The site on this target, a cupin type-2 domain-containing protein, posed a problem of mixed chemistry. Its strands and neighbouring loops set nonpolar side chains among hydroxyls, charges and backbone groups, so a binder had to cover greasy surface while supplying partners for any polar atoms it shut away from water.

The target sequence: MDKANIFGNLAKDLTREQFEPIVSTDGVLVERITSKAHVTPAGQWYDQERSEWVMVMQGAAKLEFETGEMLLLKQGDYVNIDSHVKHRVAWTCEQAETIWLAVHY

The starting binder, a nanobody of 119 residues: QVQLVESGGGLVQAGGSLRLSCAASGSTDDFYAMGWYRQAPGKQRELVATIYNNGLINYADSVKGRFTISRDNAKNTVYLQMNSLKPEDTAVYYCRHELPDGLGRRHYWGQGTQVTVSS

Computed backbone of the complex, before any changes:
């Protein structure tokens, strides 16, 4: 087994969000997501078969839900999103990388 | 337009082997994940194996030790080597490729290839 740091070895090209799988089993996917100034286009929604627990490890982001609810997440904030709950990334910090830890179950 | 084409299915006796292939055309982008699913008559489609762009691999418990997934990024092709086949492996096998983008993990499905394992 090898130790790693969620803040280390970040992708250099962040013109699009970068997704890096860490652990995958039949029931769980753990991934690091790195974003900078990313926005899901308005009218487009994530609609995922698995539930997702996601935490902002660094930076800041806003999630928008189809209900119109907006959720600001700062460092250390997390949320659980049930399967098929439509959401999008409405904003991520433009001045620094936002690092997410996501668990799909 | 990305199109996925499976090949390598067929009829095989129990204990035998098959190798499935799935080639992607119409795009040269690296895929985040390439994988295989299967659906037996009257059952829901289930995951068989996934291989990610960083080499991480996941197998369903029912195929661990018997199936091996691999990918050839230069050909945008994923393979499934199926050994020690059992009658319960009989299904239509579908490949699935996922893009590495932030649009809800867009994905493509192949048309499916039949695998039949006789006792």
């Amino acid at each position: 087994m090898d130790k790693a740091n969620i803040f280390g070895n970040l992708a250099k090209d962040l013109t699009r969000e970068q997704f890096e799988p860490i652990v995958s089993t039949d029931g769980v996917l753990v991934e690091r997501i790195t974003s900078k100034a990313h926005v899901t286009p308005a009218g487009q929604w994530y609609d995922q078969e698995r539930s997702e627990w996601v935490m902002v490890m660094q930076g800041a982001a806003k999630l928008e839900f189809e209900t119109g609810e907006m959720l600001l997440l700062k460092q250390g904030d997390y949320v659980n999103i049930d399967s098929h709950v439509k959401h999008r990334v409405a904003w991520t910090c433009e001045q620094a990388e936002t690092i997410w830890l996501a668990v799909h179950y | 337009q990305v199109q996925l084409v499976e090949s390598g299915g067929g009829l095989v006796q129990a204990g035998g082997s098959l190798r499935l292939s799935c080639a992607a055309s119409g795009s040269t982008d690296d895929f985040y994940a390439m994988g295989w699913y299967r659906q037996a008559p009257g059952k829901q489609r289930e995951l068989v194996a996934t291989i990610y762009n960083n080499g991480l691999i996941n197998y369903a418990d029912s195929v661990k030790g018997r199936f091996t997934i691999s990918r050839d990024n230069a050909k945008n092709t994923v393979y499934l080597q199926m050994n020690s086949l059992k009658p319960e492996d009989t299904a239509v096998y579908y490949c699935r490729h996922e893009l590495p983008d932030g649009l809800g993990r867009r994905h493509y499905w192949g048309q499916g290839t039949q695998v039949t394992v006789s006792s």

Every structure and binding effect described here was predicted by computation, not measured. Residues are numbered sequentially along each chain, not by an antibody scheme. Each trial made one swap in the parent, the best design up to that point.

## Trial 1: P100V

With P100V in the binder's CDR3, predicted affinity increased relative to the starting design. Proline had only grazed the target's F19, whereas valine rested against it. A branched hydrocarbon suits an aromatic ring, and the better nonpolar fit probably explained the gain. V100 was carried forward.

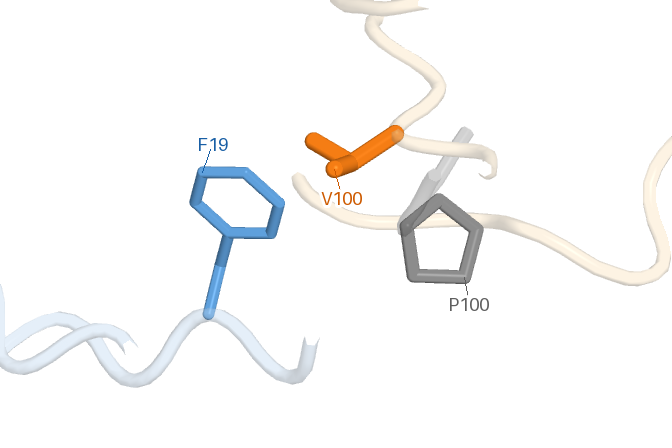
P100V beside target F19, with the old side chain in gray, the new one in orange and the target in blue. Here and below, any dashes link polar atoms that lie close in one sampled model; the text follows the consensus of the predictions, so the two can differ.

## Trial 2: Y52R

Modelled binding after Y52R, in CDR2, moved sharply downward. Tyrosine had lain against the target's P21, S24 and L29 and hydrogen-bonded to S24. The variant could not be placed reliably, so arginine's contacts were unknown, but a flexible, charged chain seemed a poor substitute for a ring on this largely nonpolar patch.

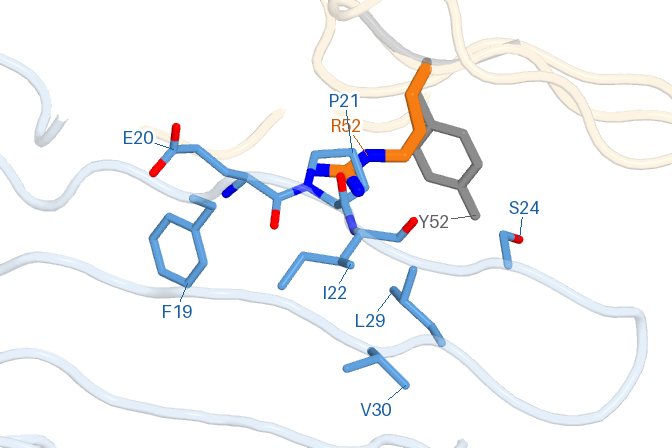
Y52R, overlaid on the earlier design's pose, near target P21, S24 and L29.

## Trial 3: D30Y

D30Y, in CDR1, was a predicted gain for binding. Aspartate had formed a salt bridge with the target's R16, while tyrosine found no lasting partner. Elsewhere, the binder's R105 traded contact with target F19 for Q48. These contacts did not readily explain the improvement. Y30 joined V100 in the parent.

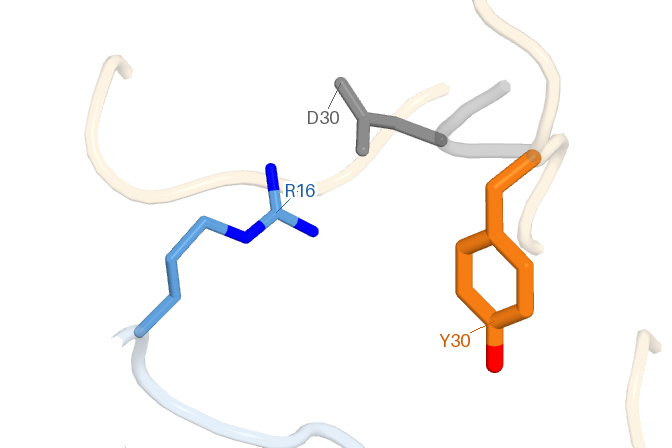
D30Y beside target R16.

## Trial 4: R105Y

The R105Y variant was predicted to underperform the parent by a wide margin. This CDR3 arginine had formed a salt bridge with the target's E31 and leaned against Y46, Q48 and H104. Tyrosine gave no dependable model of the complex, plausibly because it lacked the charge to complement E31.

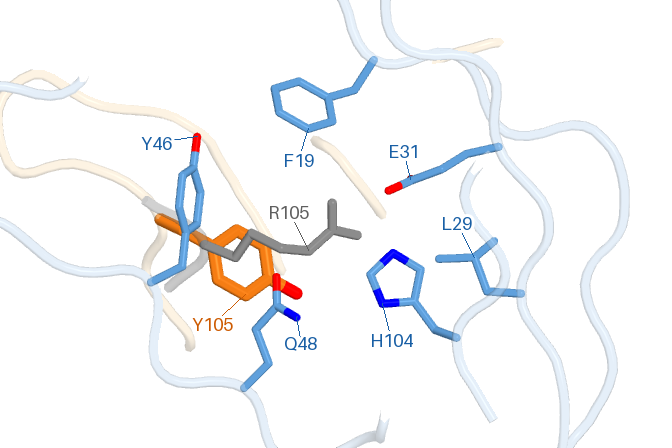
R105Y, overlaid on the earlier design's pose, near target E31, Y46, Q48 and H104.

## Trial 5: R105H

With R105H, computed affinity decreased. Histidine touched and hydrogen-bonded to target E31, but lost the salt bridge and arginine's other contacts. The binder's L103 also left target P41, and new contacts from CDR1 did not compensate. Both replacements suggested that position 105 needed arginine's reach and positive charge.

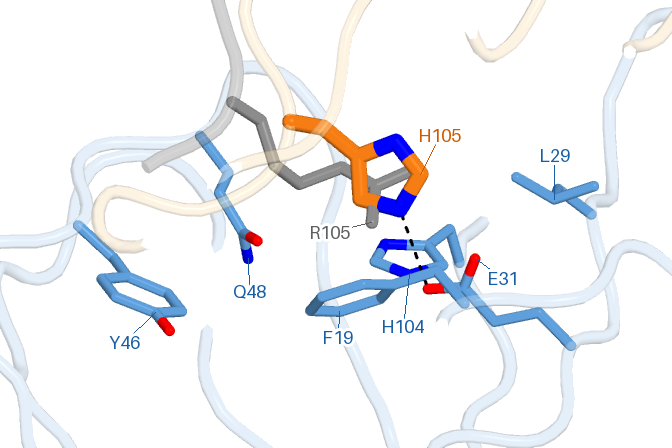
R105H among target E31, Y46, Q48 and H104.

## Trial 6: N58D

Modelled binding after N58D, in CDR2, moved downward. Asparagine had rested on the target's S24 and T25, and aspartate added hydrogen bonds to S24 and the T25 backbone. However, the binder's D61 now lay near the like-charged target D26, with which framework residue L47 lost contact. Extra negative charge near an acidic loop may have cost more than the bonds returned.

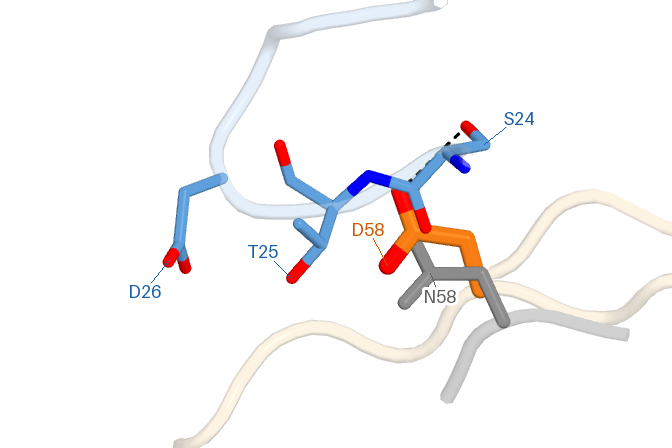
N58D beside target S24, T25 and D26.

## Trial 7: L103F

L103F, in CDR3, was predicted to be roughly binding-neutral. Phenylalanine kept leucine's contact with the target's P41 and extended to Q44, while the binder's D101 gained a backbone hydrogen bond to target Y46. Either nonpolar side chain apparently served, and the parent retained leucine.

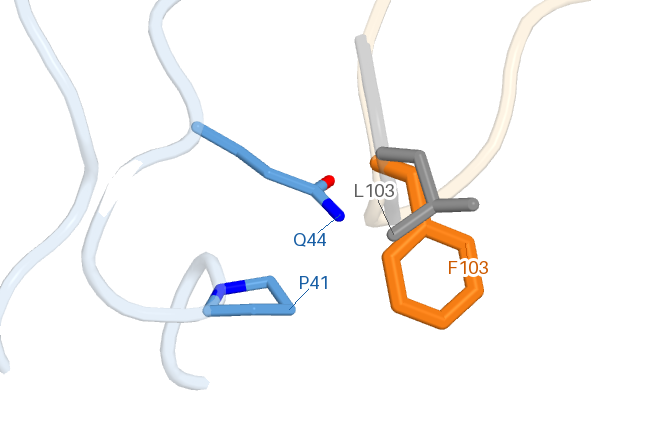
L103F beside target P41 and Q44.

## Trial 8: N54I

The N54I variant fell far short of the parent in predicted binding. This CDR2 asparagine had both touched the target's P21 and hydrogen-bonded to its backbone. Isoleucine kept the touch but could not make the bond, probably leaving a polar backbone group covered without a partner.

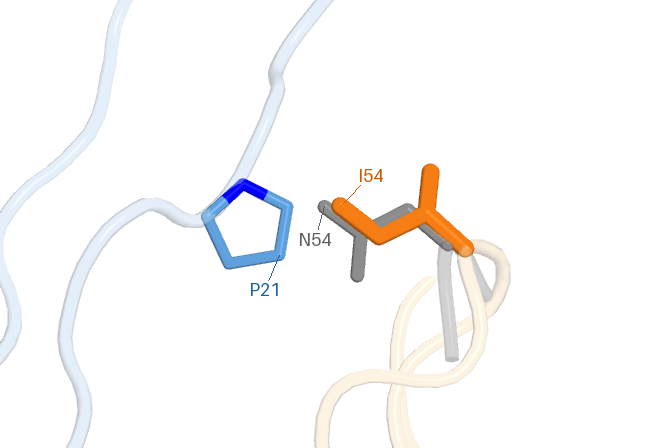
N54I beside target P21.

## Trial 9: V100F

With V100F, predicted affinity decreased. Phenylalanine met the target's F19, as valine had, while the binder's R105 shifted from target Q48 to F19. The contacts gave no clear cause, though the larger ring may have fitted less well beneath the loop.

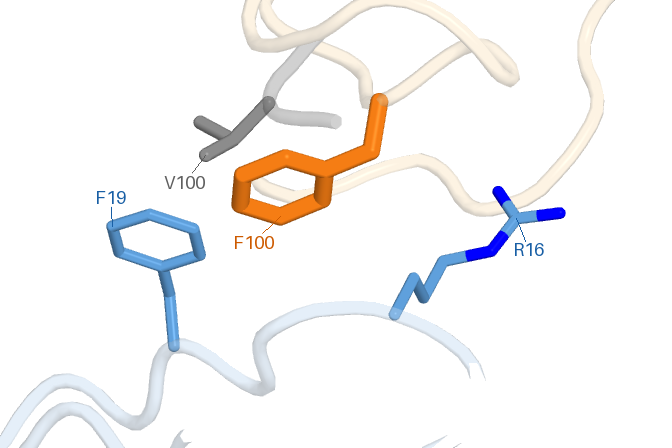
V100F near target R16 and F19.

## Trial 10: Y52N

Modelled binding after Y52N moved steeply downward, and no trustworthy pose emerged. Asparagine can form hydrogen bonds but is too small to span the target's P21, S24 and L29 as tyrosine had. Together with the arginine result, this suggested that the broad ring mattered and that polarity alone was insufficient.

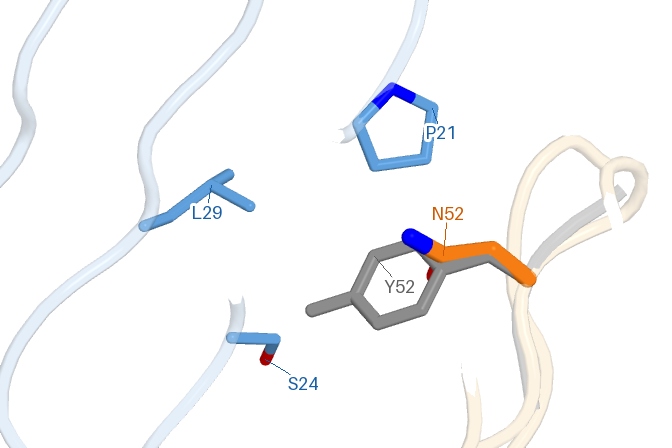
Y52N, overlaid on the earlier design's pose, near target P21, S24 and L29.

## Trial 11: G102T

G102T, in CDR3, was a predicted gain for binding. Glycine had merely brushed the target's H38, T40 and P41. Threonine hydrogen-bonded to E17, nestled against V39 and made a backbone hydrogen bond with T40, a pattern suited to its pairing of hydroxyl and methyl groups.

The binder's D101 also gained a backbone hydrogen bond to target Y46, and R105 gained hydrogen bonds to target Q48 and H104, suggesting that the whole loop had seated better. T102 entered the parent alongside Y30 and V100.

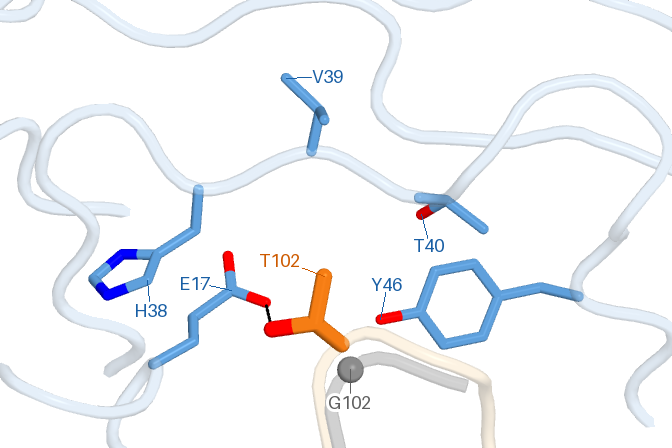
G102T among target E17, V39, T40 and Y46.

## Trial 12: N54A

The N54A variant was predicted to underperform the parent. Alanine still touched the target's P21 but lacked the hydrogen bond to its backbone. Since even a small replacement carried a penalty, the amide itself appeared to contribute.

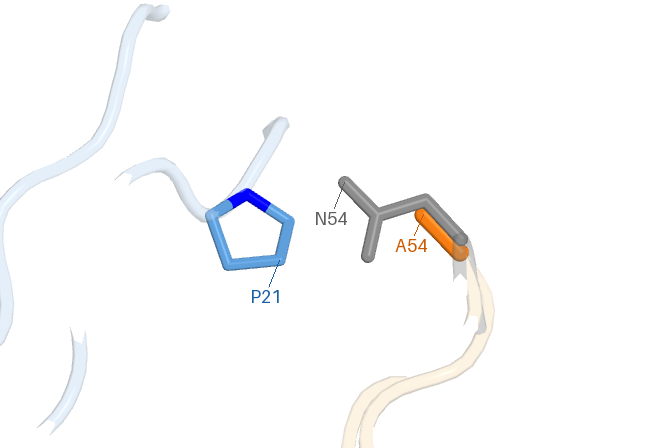
N54A beside target P21.

## Trial 13: N53Y

With N53Y in CDR2, computed affinity about matched the parent's. Asparagine had scarcely reached the target's P21, whereas tyrosine lay against F19 and P21 and hydrogen-bonded to the F19 backbone. Why these additions brought no benefit was unclear, and N53 stayed.

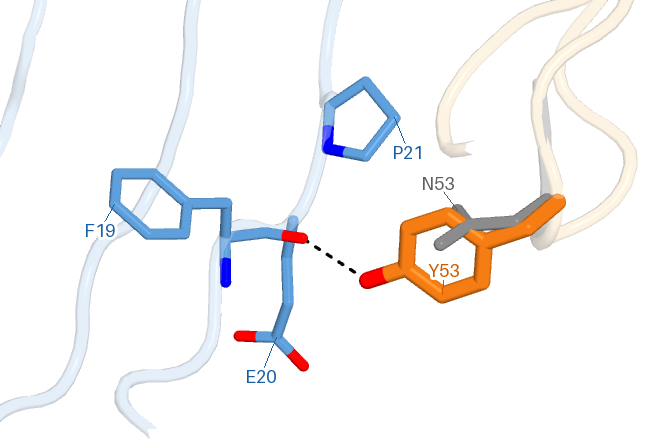
N53Y beside target F19, E20 and P21.

## Trial 14: T102W

Modelled binding after T102W moved downward. Tryptophan only skimmed the target's R16, T40, P41 and Q44, giving up threonine's hold on E17, V39 and T40. The hydrogen bonds from the binder's D101 and R105 to target Y46, Q48 and H104 also vanished. The indole was probably too bulky for threonine's niche.

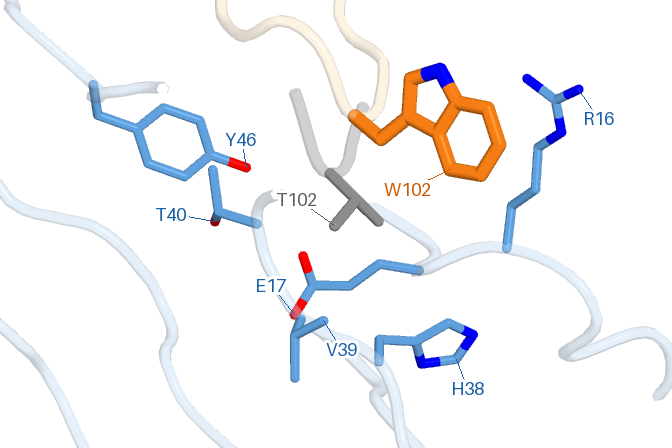
T102W near target R16, E17, V39 and T40.

## Trial 15: T102L

T102L was a large predicted loss for binding. Leucine made only glancing contact with the target's T15 and R16, and the binder's D101 lost its backbone bond to target Y46. As leucine fared worse than the larger tryptophan, size was not the whole explanation. Both lacked the hydroxyl that had presumably engaged target E17.

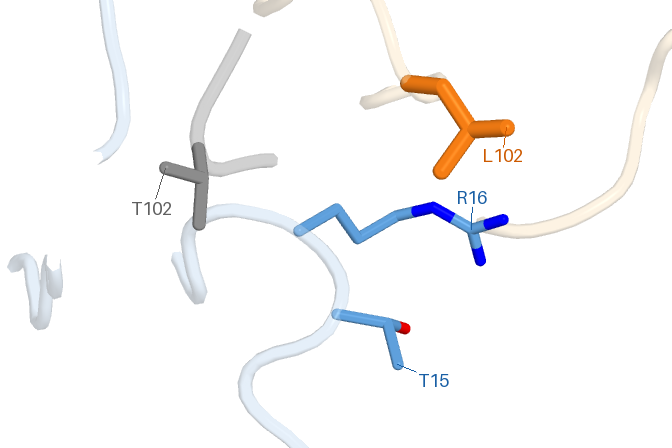
T102L near target T15 and R16, with the old binder overlaid on the new pose.

## Trial 16: D101Q

The D101Q variant trailed the parent in predicted binding. This CDR3 aspartate had hydrogen-bonded through its backbone to the target's Y46, while glutamine held no consistent contact. The binder's T102 lost its bond to target T40, and R105 moved from target Q48 to F19. Aspartate may therefore have acted indirectly, by supporting the loop's shape.

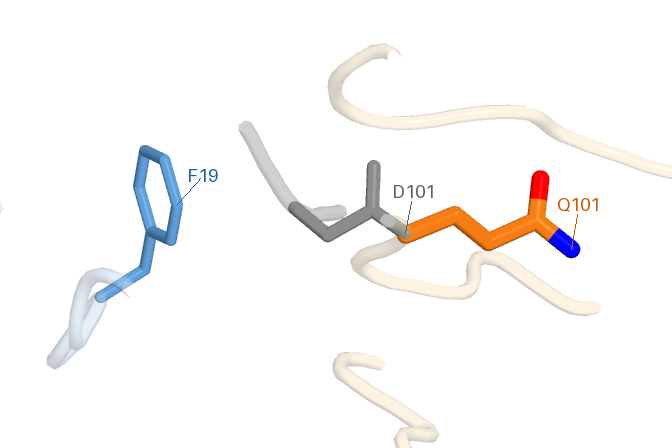
D101Q near target F19.

## Trial 17: N54F

With N54F, predicted affinity decreased greatly. Phenylalanine lay against the target's E20, abandoning P21 and its backbone hydrogen bond. All three replacements at this position had lost that bond, and the larger two fared worse than alanine, suggesting an added penalty for nonpolar bulk.

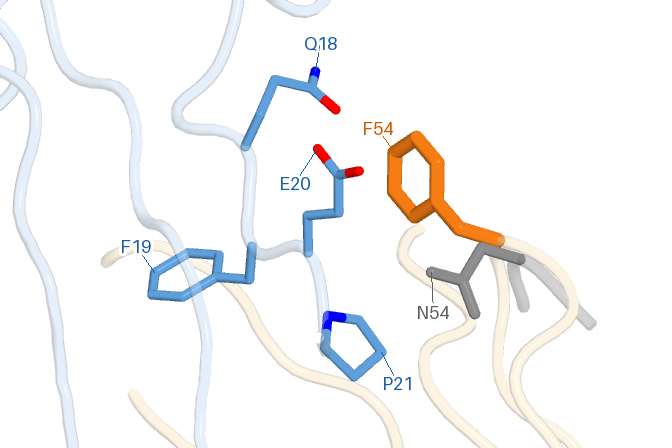
N54F beside target E20 and P21.

## What the target wants

The best design was the parent from trial 11, carrying D30Y, P100V and G102T. Its predicted binding was far better than the starting design's, although the modelled interface was only moderately certain.

The final sequence: QVQLVESGGGLVQAGGSLRLSCAASGSTDYFYAMGWYRQAPGKQRELVATIYNNGLINYADSVKGRFTISRDNAKNTVYLQMNSLKPEDTAVYYCRHELVDTLGRRHYWGQGTQVTVSS

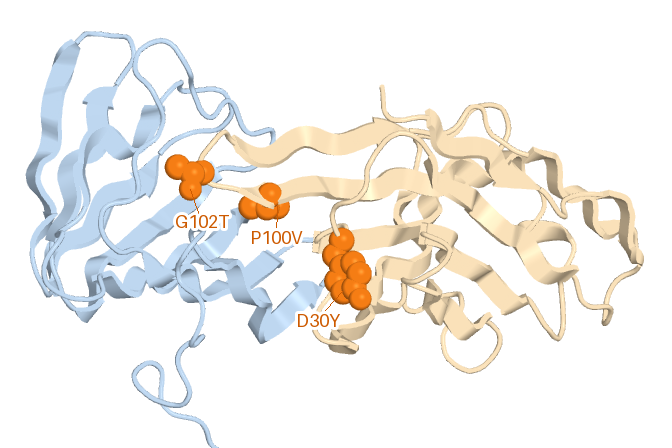
The final complex, with the target in pale blue, the binder in pale orange and the changed side chains as orange spheres.

Along the target's strands, the predictions favored the binder's aromatic Y52 across P21, S24 and L29, the small amide of N54 at the P21 backbone, and a neutral N58 beside S24 and T25. In CDR3 they favored compact, nonpolar V100 against target F19, aspartate at 101, the small hydroxyl-bearing T102 between target E17 and V39, and the long, positive R105 at target E31.

Binder position 103 accepted leucine or phenylalanine, position 53 accepted asparagine or tyrosine, and Y30 was preferred for no evident reason. The binder's D29, Y32, L47 and L56 also met the target but were never varied.

The predictions disfavored removing the ring at 52 or the charge at 105, adding an acid at 58, placing phenylalanine at 100, and putting nonpolar bulk at 54 or 102. Additional contacts alone did not reliably improve predicted binding. The fit of each side chain to its particular patch appeared to matter more.